Student: The target is a bacterial outer membrane protein chaperone: MKNFLRQSWSAVLVGAMALSVHAQAQTEDFRVGFVSTDRIFRESNAAKAAQAKLEQEFSKREKELTDIGTALKTASDKFEREAPTLAESQRATRQKQLVDQDRDFQRKRREFQEDLNSRKNEELQQVLEKANRVIRQVAETEKYDAVLQEAVYINPKHDITDKVIKALNAAAPGAK

The starting minibinder is: MSYLELFMELLELDDEFERKLIREVRRDARRNGDSEDEVRIRLIRRYADIFQYLMAKYRKRRR

The predicted pose of the binder on its target:
């Protein structure tokens, strides 16, 4: 008889603890947000300023590369027209000059591509760093438990991209 | 699309197109008995033609 009563009291206590744990777990909703990094890089003022900075930084080199390419076109066209009438030694000299001009053009083209890609990646990383700080602030203020940057599907009501872009634009360099 | 992103696209030749160009020039050179130097000069000229064409398109879209 007493063993059954102790078992009954033990079962009651375990049941009460289990119910209390479930009730506490059900009192909080998990809030998930989503932010489109692609939209931040296309639409934010910080990204647009980075773009303009790169354009000013590389504008002169772009023109110089274009002028070298045009000069190479002109020289190659001239050689094509004149080569049949040149003495063999003159033709060989002109060929070497064209090959050297092409090597210089191709080297400068590759250097420009590498430098622009490197600088672009640096500027995008700076924009992302600013965006990540703003995302954290928005998430804390709006009480999001997590914010995703990649999702196969997200309900649009959980998309905070507009809020993040607006806040990022308000925090522009030199802002109070 | 940014000005420099467009310029970068114009500087990058399509790999398939470039391979076709090289094959075409080499095929013609073998048929004509051209030397390796003559093949190289013809390639230089063809790349310069492509670059000039791309720059003309680029200037039309700039501003």
């Amino acid at each position: 008889m007493k063993n059954f009563l102790r078992q009954s009291w033990s079962a009651v206590l375990v049941g009460a603890m289990a119910l209390s744990v479930h009730a506490q777990a059900q009192t909080e909703d998990f809030r998930v947000g989503f932010v489109s990094t692609d939209r931040i890089f296309r639409e934010s003022n910080a990204a647009k300023a980075a773009q303009a900075k790169l354009e000013q930084e590389f504008s002169k080199r772009e023109k110089e590369l274009t002028d070298i390419g045009t000069a190479l076109k002109t020289a190659s066209d001239k050689f094509e027209r004149e080569a049949p009438t040149l003495a063999e030694s003159q033709r060989a000299t002109r060929q070497k000059q064209l090959v050297d001009q092409d090597r210089d053009f191709q080297r400068k083209r590759r250097e420009f591509q590498e430098d622009l890609n490197s600088r672009k990646n640096e500027e995008l990383q700076q924009v992302l760093e600013k965006a990540n700080r703003v995302i954290r602030q928005v998430a804390e203020t709006e009480k999001y438990d997590a914010v995703l940057q990649e999702a196969v599907y997200i309900n649009p009501k959980h998309d905070i991209t507009d809020k993040v872009i607006k806040a990022l634009n308000a925090a522009a360099p030199g802002a109070k | 699309m940014s000005y420099l992103e467009l310029f970068m696209e114009l500087l990058e030749l399509d790999d398939e197109f470039e391979r076709k160009l090289i094959r075409e020039v080499r095929r013609d050179a073998r048929r004509n008995g051209d030397s390796e130097d003559e093949v190289r000069i013809r390639l230089i000229r063809r790349y310069a033609d492509i670059f000039q064409y791309l720059m003309a398109k680029y200037r039309k879209r700039r501003r």

Where do they meet?

Tutor: The binder's two helices lie along a helical surface spanning target Q51 to N117. The structures are models, and the binding effects estimated from them await experimental testing. Each variant is compared with the parent, the best design so far.

Student: What happens with L11I/I41T/R45L? Binder L11 packs against target R109, F112 and Q113, I41 against F79, Q95 and L98, and R45 pairs with D77.

Tutor: Computed binding drops sharply, and no reliable pose emerges. Reshaped hydrophobic contacts or the missing charge could be responsible.

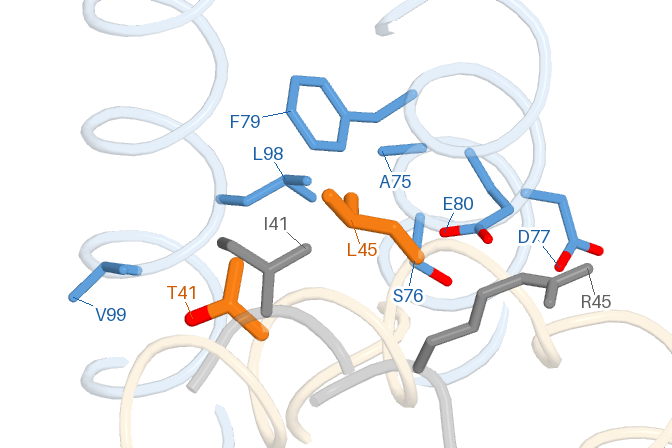
R45L and I41T laid onto the parent's pose near target D77, F79 and L98, with old side chains gray, new ones orange and target residues blue. Throughout, dashed lines are the polar contacts of just the one model drawn; the text follows the consensus of the predictions, so the two can differ.

Student: And F7L/R45I/F51L? Besides R45, this replaces the rings lying against target E62, L65 and F112 (F7) and T66, G69 and F105 (F51).

Tutor: It scores below the parent, with its placement uncertain. Leucine may fill less space than either ring, and isoleucine cannot form a salt bridge.

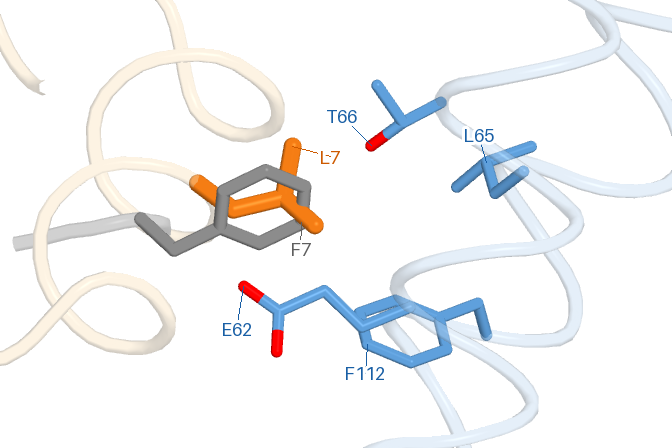
F7L beside target E62, L65 and F112.

Student: What about E18R/Y58F? Binder E18 has no stable partner, and Y58 only grazes target E62.

Tutor: Computed binding goes up greatly, making this the parent. R18 forms a salt bridge with target D102, despite nearby R109, and F58 packs against E62. Binder M8 also gains F112. Charge pairing and closer packing may both contribute.

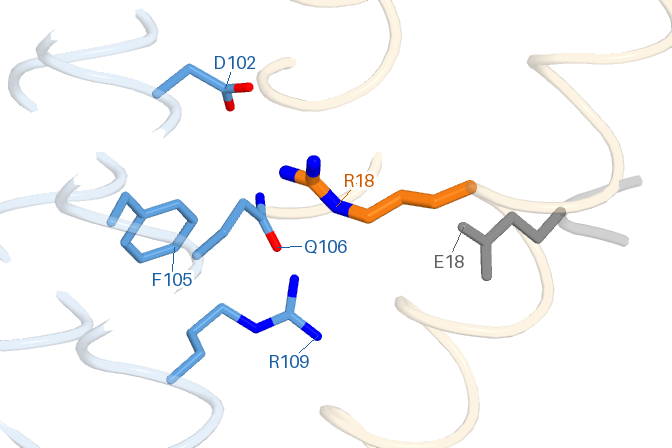
E18R near target D102 and R109.

Student: In S2L/R62Y, binder S2 starts out hydrogen-bonded to target Q51, and binder R62 paired with target E62. How does it fare?

Tutor: It is predicted to bind more weakly. Neither replacement finds a lasting contact, and binder F58 leaves E62. Leucine's lack of a hydroxyl is one possible reason.

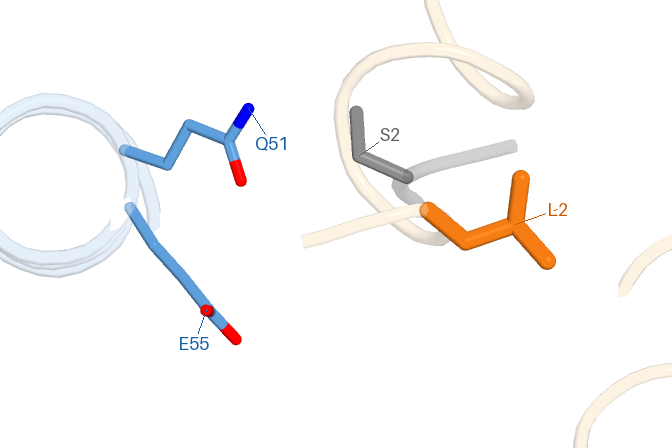
S2L near target Q51 and E55.

Student: And Y3H/L11F/R45K? Y3 rests on target E55, L11 sits by F112, and R45 now pairs with E80.

Tutor: This scores far below the parent. H3 hydrogen-bonds to target E62, K45 pairs with D77 and E80, and F11 keeps the same neighbors. However, the backbone hydrogen bond to R109 disappears and M8 loses F112 and Q113, so the larger ring may displace the first helix.

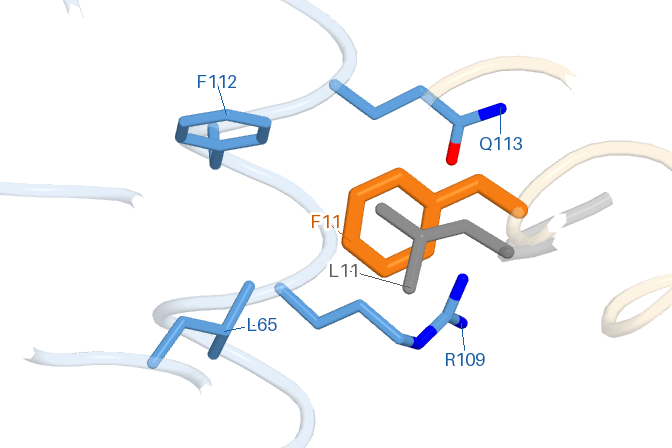
L11F among target L65, R109, F112 and Q113.

Student: Y3H/L4Y/L11M adds an edit at L4, which nestles against target L54, E55, F58 and L116. What follows?

Tutor: A large fall in computed binding, without a dependable pose. That hydrophobic patch may favor leucine's shape, but no edit is isolated.

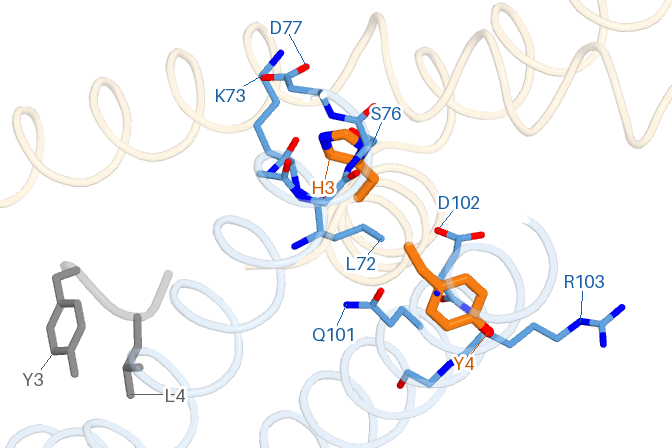
L4Y and Y3H laid onto the parent's pose, with target L72–D77 and Q101–D104.

Student: How about Y3D/M8Q/F58Y? Y3 touches target E55, M8 covers F112, Q113 and L116, and binder F58 meets E62.

Tutor: It is predicted to bind much more weakly, and its position is unresolved. Aspartate could repel E55, while glutamine brings a polar group to a hydrophobic patch.

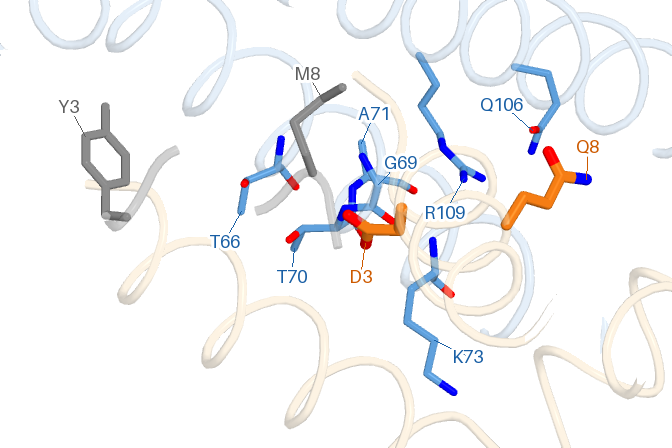
M8Q and Y3D laid onto the parent's pose, with target T66, K73 and R109.

Student: And Y3N/A48D/F51V? Y3 lies on target E55, A48 on K73, and F51 on T66, G69 and F105.

Tutor: Computed binding goes down steeply, leaving no trustworthy pose. Losing the rings probably costs packing, and aspartate may be hard to bury.

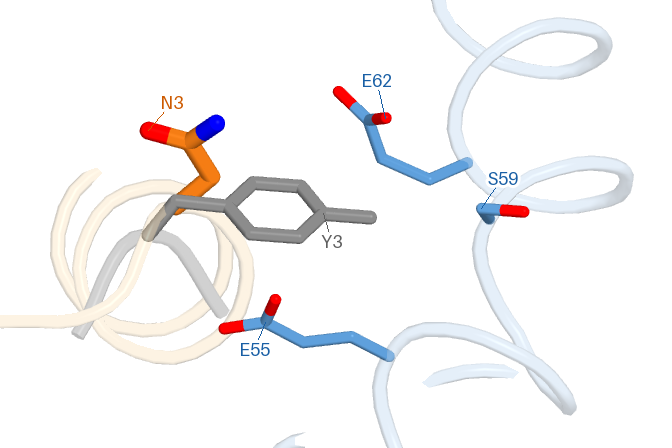
Y3N near target E55 and E62.

Student: R18K/R62V replaces the arginines paired with target D102 and E62. What does that do?

Tutor: It scores about level with the parent, which stays. K18 hydrogen-bonds to target Q106, and V62 has no steady partner. Neither salt bridge appears essential, which points toward S2L or the tyrosine itself in S2L/R62Y.

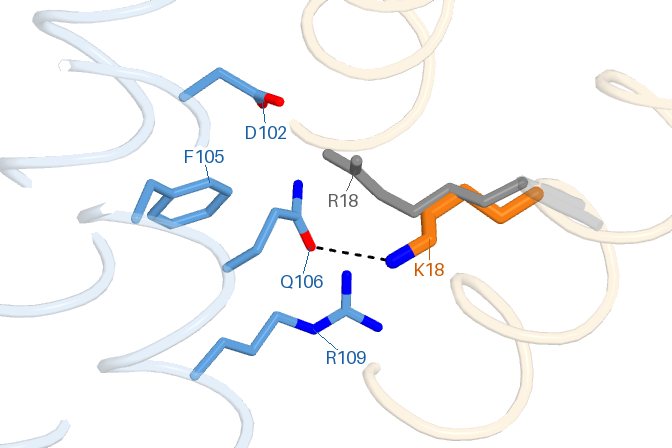
R18K near target D102, Q106 and R109.

Student: What of S2T/F7W/E12F? S2 bonds to target Q51, F7 packs on E62, L65 and F112, and E12 just brushes Q113.

Tutor: Computed binding goes down. T2 hardly reaches Q51, F12 finds no partner, and W7 lies on L116 instead. Binder L4 and M8 lose contacts while Y47 gains some, suggesting a shift to accommodate the bulkier ring.

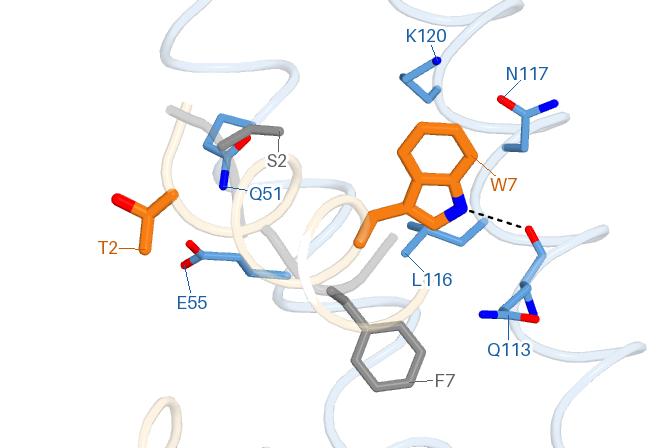
F7W and S2T near target Q51 and L116, with the parent laid onto the new pose.

Student: And Y3K/D15Q/R45N? Y3 contacts target E55, while D15 and R45 form salt bridges with R109 and E80.

Tutor: The variant scores well below the parent, with no convincing pose. Losing the ring at 3 or the long positive side chain at 45 might explain it.

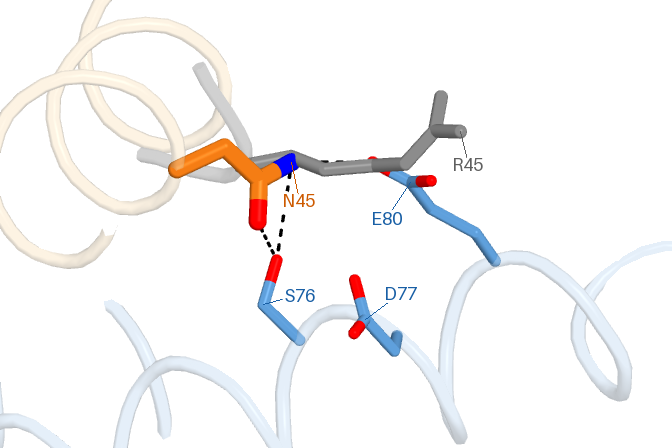
R45N near target S76, D77 and E80.

Student: In L11V/R18K/Q52K, L11 adjoins target F112, R18 pairs with D102, and Q52 hydrogen-bonds to G69 and T70 beside K73. What is predicted?

Tutor: Much weaker computed binding and an unsettled pose. R18K is tolerated elsewhere, so suspicion falls on valine underfilling its site or K52 repelling K73.

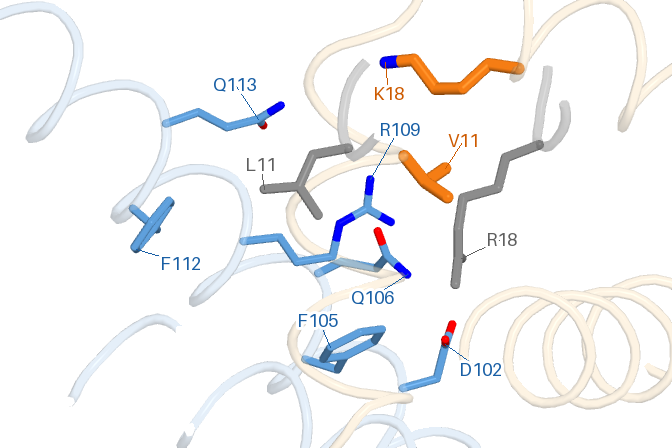
L11V and R18K laid onto the parent's pose near target D102, R109 and F112.

Student: What about R59F/R62N? Binder R59 skims target T66, and R62 pairs with target E62.

Tutor: Computed binding falls a long way. F59 takes over from F58 against E62, N62 makes no stable contact, and M8 loses F112. Since R62V is tolerated, the broken salt bridge alone seems an insufficient explanation.

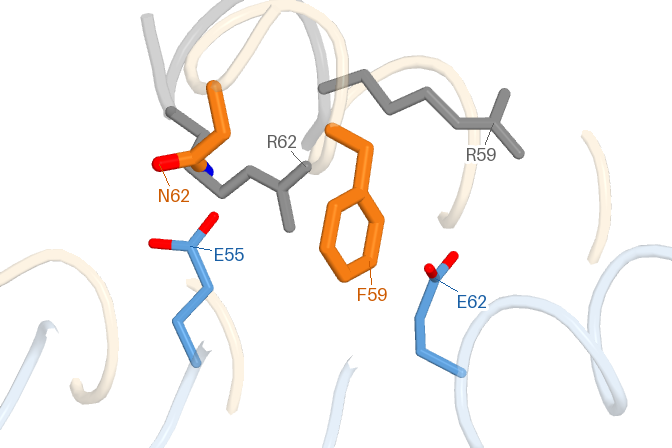
R62N and R59F near target E55 and E62, with the parent laid onto the new pose.

Student: And D14N/Q52K? D14 pairs with target R109, and Q52 bonds to G69 and T70.

Tutor: It scores far lower and cannot be placed reliably. Lysine beside target K73 is again a suspect, though D14N could contribute.

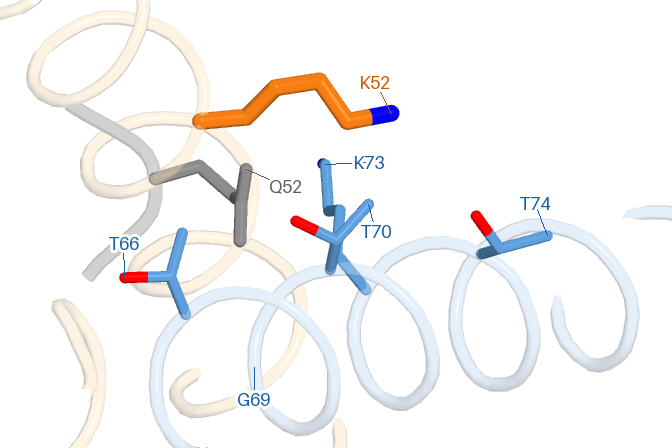
Q52K laid onto the parent's pose near target G69, T70 and K73.

Student: How does D15N/I41M/R45K compare? D15 pairs with target R109, I41 packs on F79, Q95 and L98, and R45 pairs with E80.

Tutor: Computed binding is essentially unchanged, and the parent stays. N15 hydrogen-bonds to R109, M41 retains F79 and Q95, and K45 pairs with D77 and E80. Each apparently preserves enough of the original chemistry.

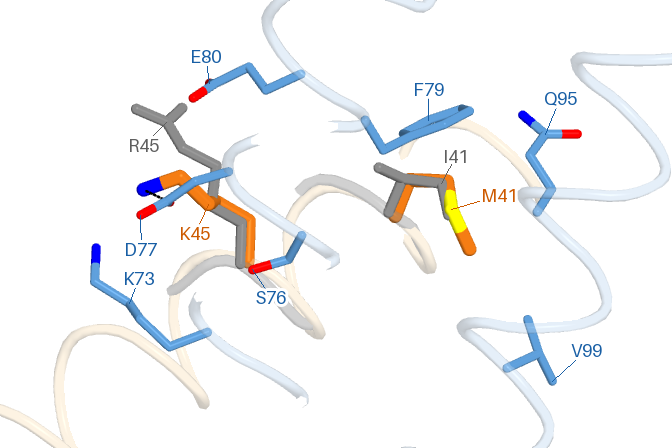
R45K and I41M near target D77, F79, E80 and Q95.

Student: And L4V/R45P/R59S? L4 touches target L54, E55, F58 and L116, R45 meets S76 and E80, and R59 is marginally on T66.

Tutor: This is predicted to bind far more weakly. V4 reaches only L54 and L116, P45 keeps only S76, and S59 has no firm contact. Besides losing the charge, proline probably distorts the second helix.

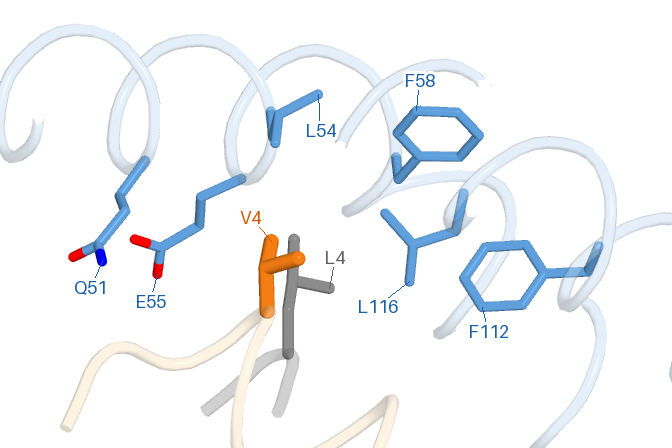
L4V near target L54, F58 and L116.

Student: What about Y47W/A48L? Y47 scarcely touches target D102, and A48 rests against K73.

Tutor: Computed binding goes down substantially. W47 gains F105 and Q106, and L48 gains L72, but binder I44 loses L72 and D14 stops packing on R109. The added bulk may crowd the interface.

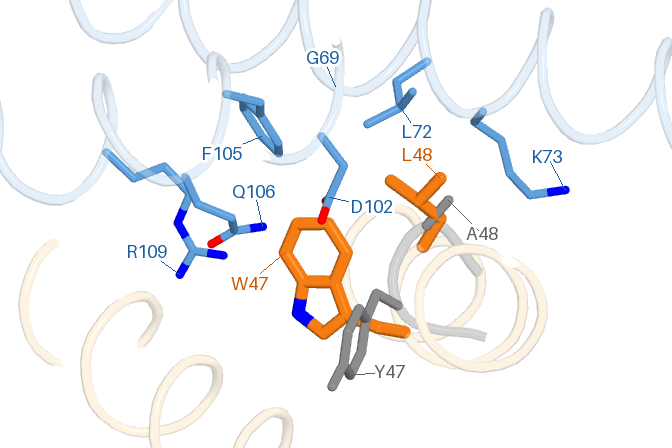
A48L and Y47W near target L72, K73, F105 and Q106.

Student: And D14Y/D15K/Q52V? Both aspartates pair with target R109, and Q52 bonds to G69 and T70.

Tutor: It scores above the parent and replaces it. Y14 packs on F105 and R109 and hydrogen-bonds to Q106. K15 lies against R109 despite their like charges, and V52 against K73. Binder L11 gains L65 and E12 bonds to Q113, while R18 loses its D102 salt bridge. New packing plausibly outweighs the lost polar contacts, though no single edit can take credit.

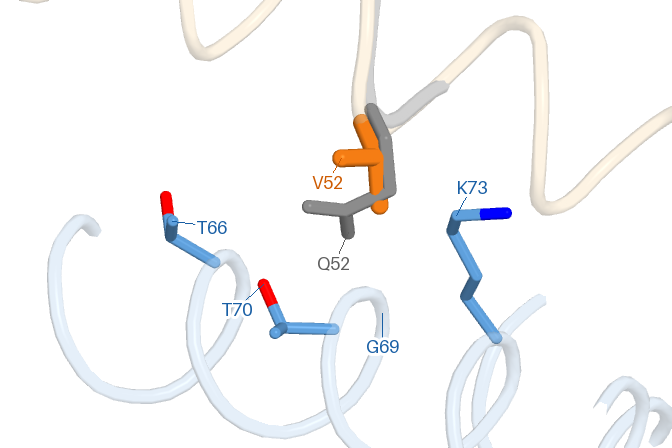
Q52V near target G69, T70 and K73.

Student: Which design is best overall?

Tutor: That one, carrying D14Y/D15K/E18R/Q52V/Y58F. It has a confidently modeled interface and is predicted to bind much more tightly than the start: MSYLELFMELLELYKEFRRKLIREVRRDARRNGDSEDEVRIRLIRRYADIFVYLMAKFRKRRR

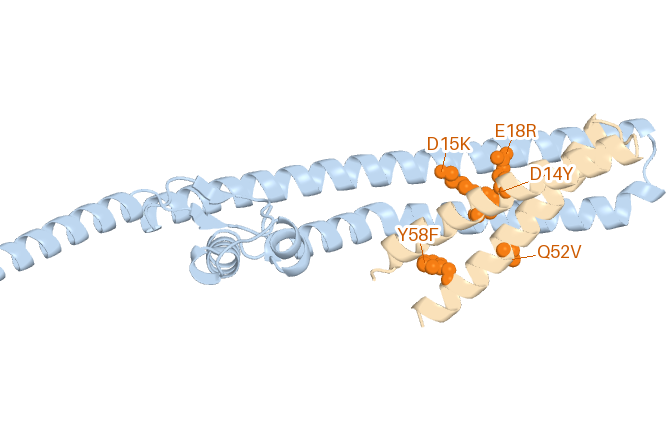
The final complex, with the target pale blue, the binder pale orange and side chains changed from the start as orange spheres.

Student: So what does this target want from a binder?

Tutor: The predictions favor well-fitted hydrophobic side chains. On the first helix, L4, F7, M8 and L11 cover target L54, F58, L65, F112 and L116, with Y14 reaching F105. On the second, I41 or methionine meets F79, I44 and a small A48 meet L72, and F51 lies over G69 and F105.

Around these, they favor serine at binder position 2 for target Q51, arginine or lysine at 18, and a positive side chain at 45 for E80. Salt bridges to R109 look dispensable when packing replaces them.

They disfavor replacing Y3, changing the shape of 4, 7, 11 or 51, enlarging 47 and 48 together, proline within the helix, and lysine at 52 beside target K73. Because the edits come in groups, each individual preference remains an inference.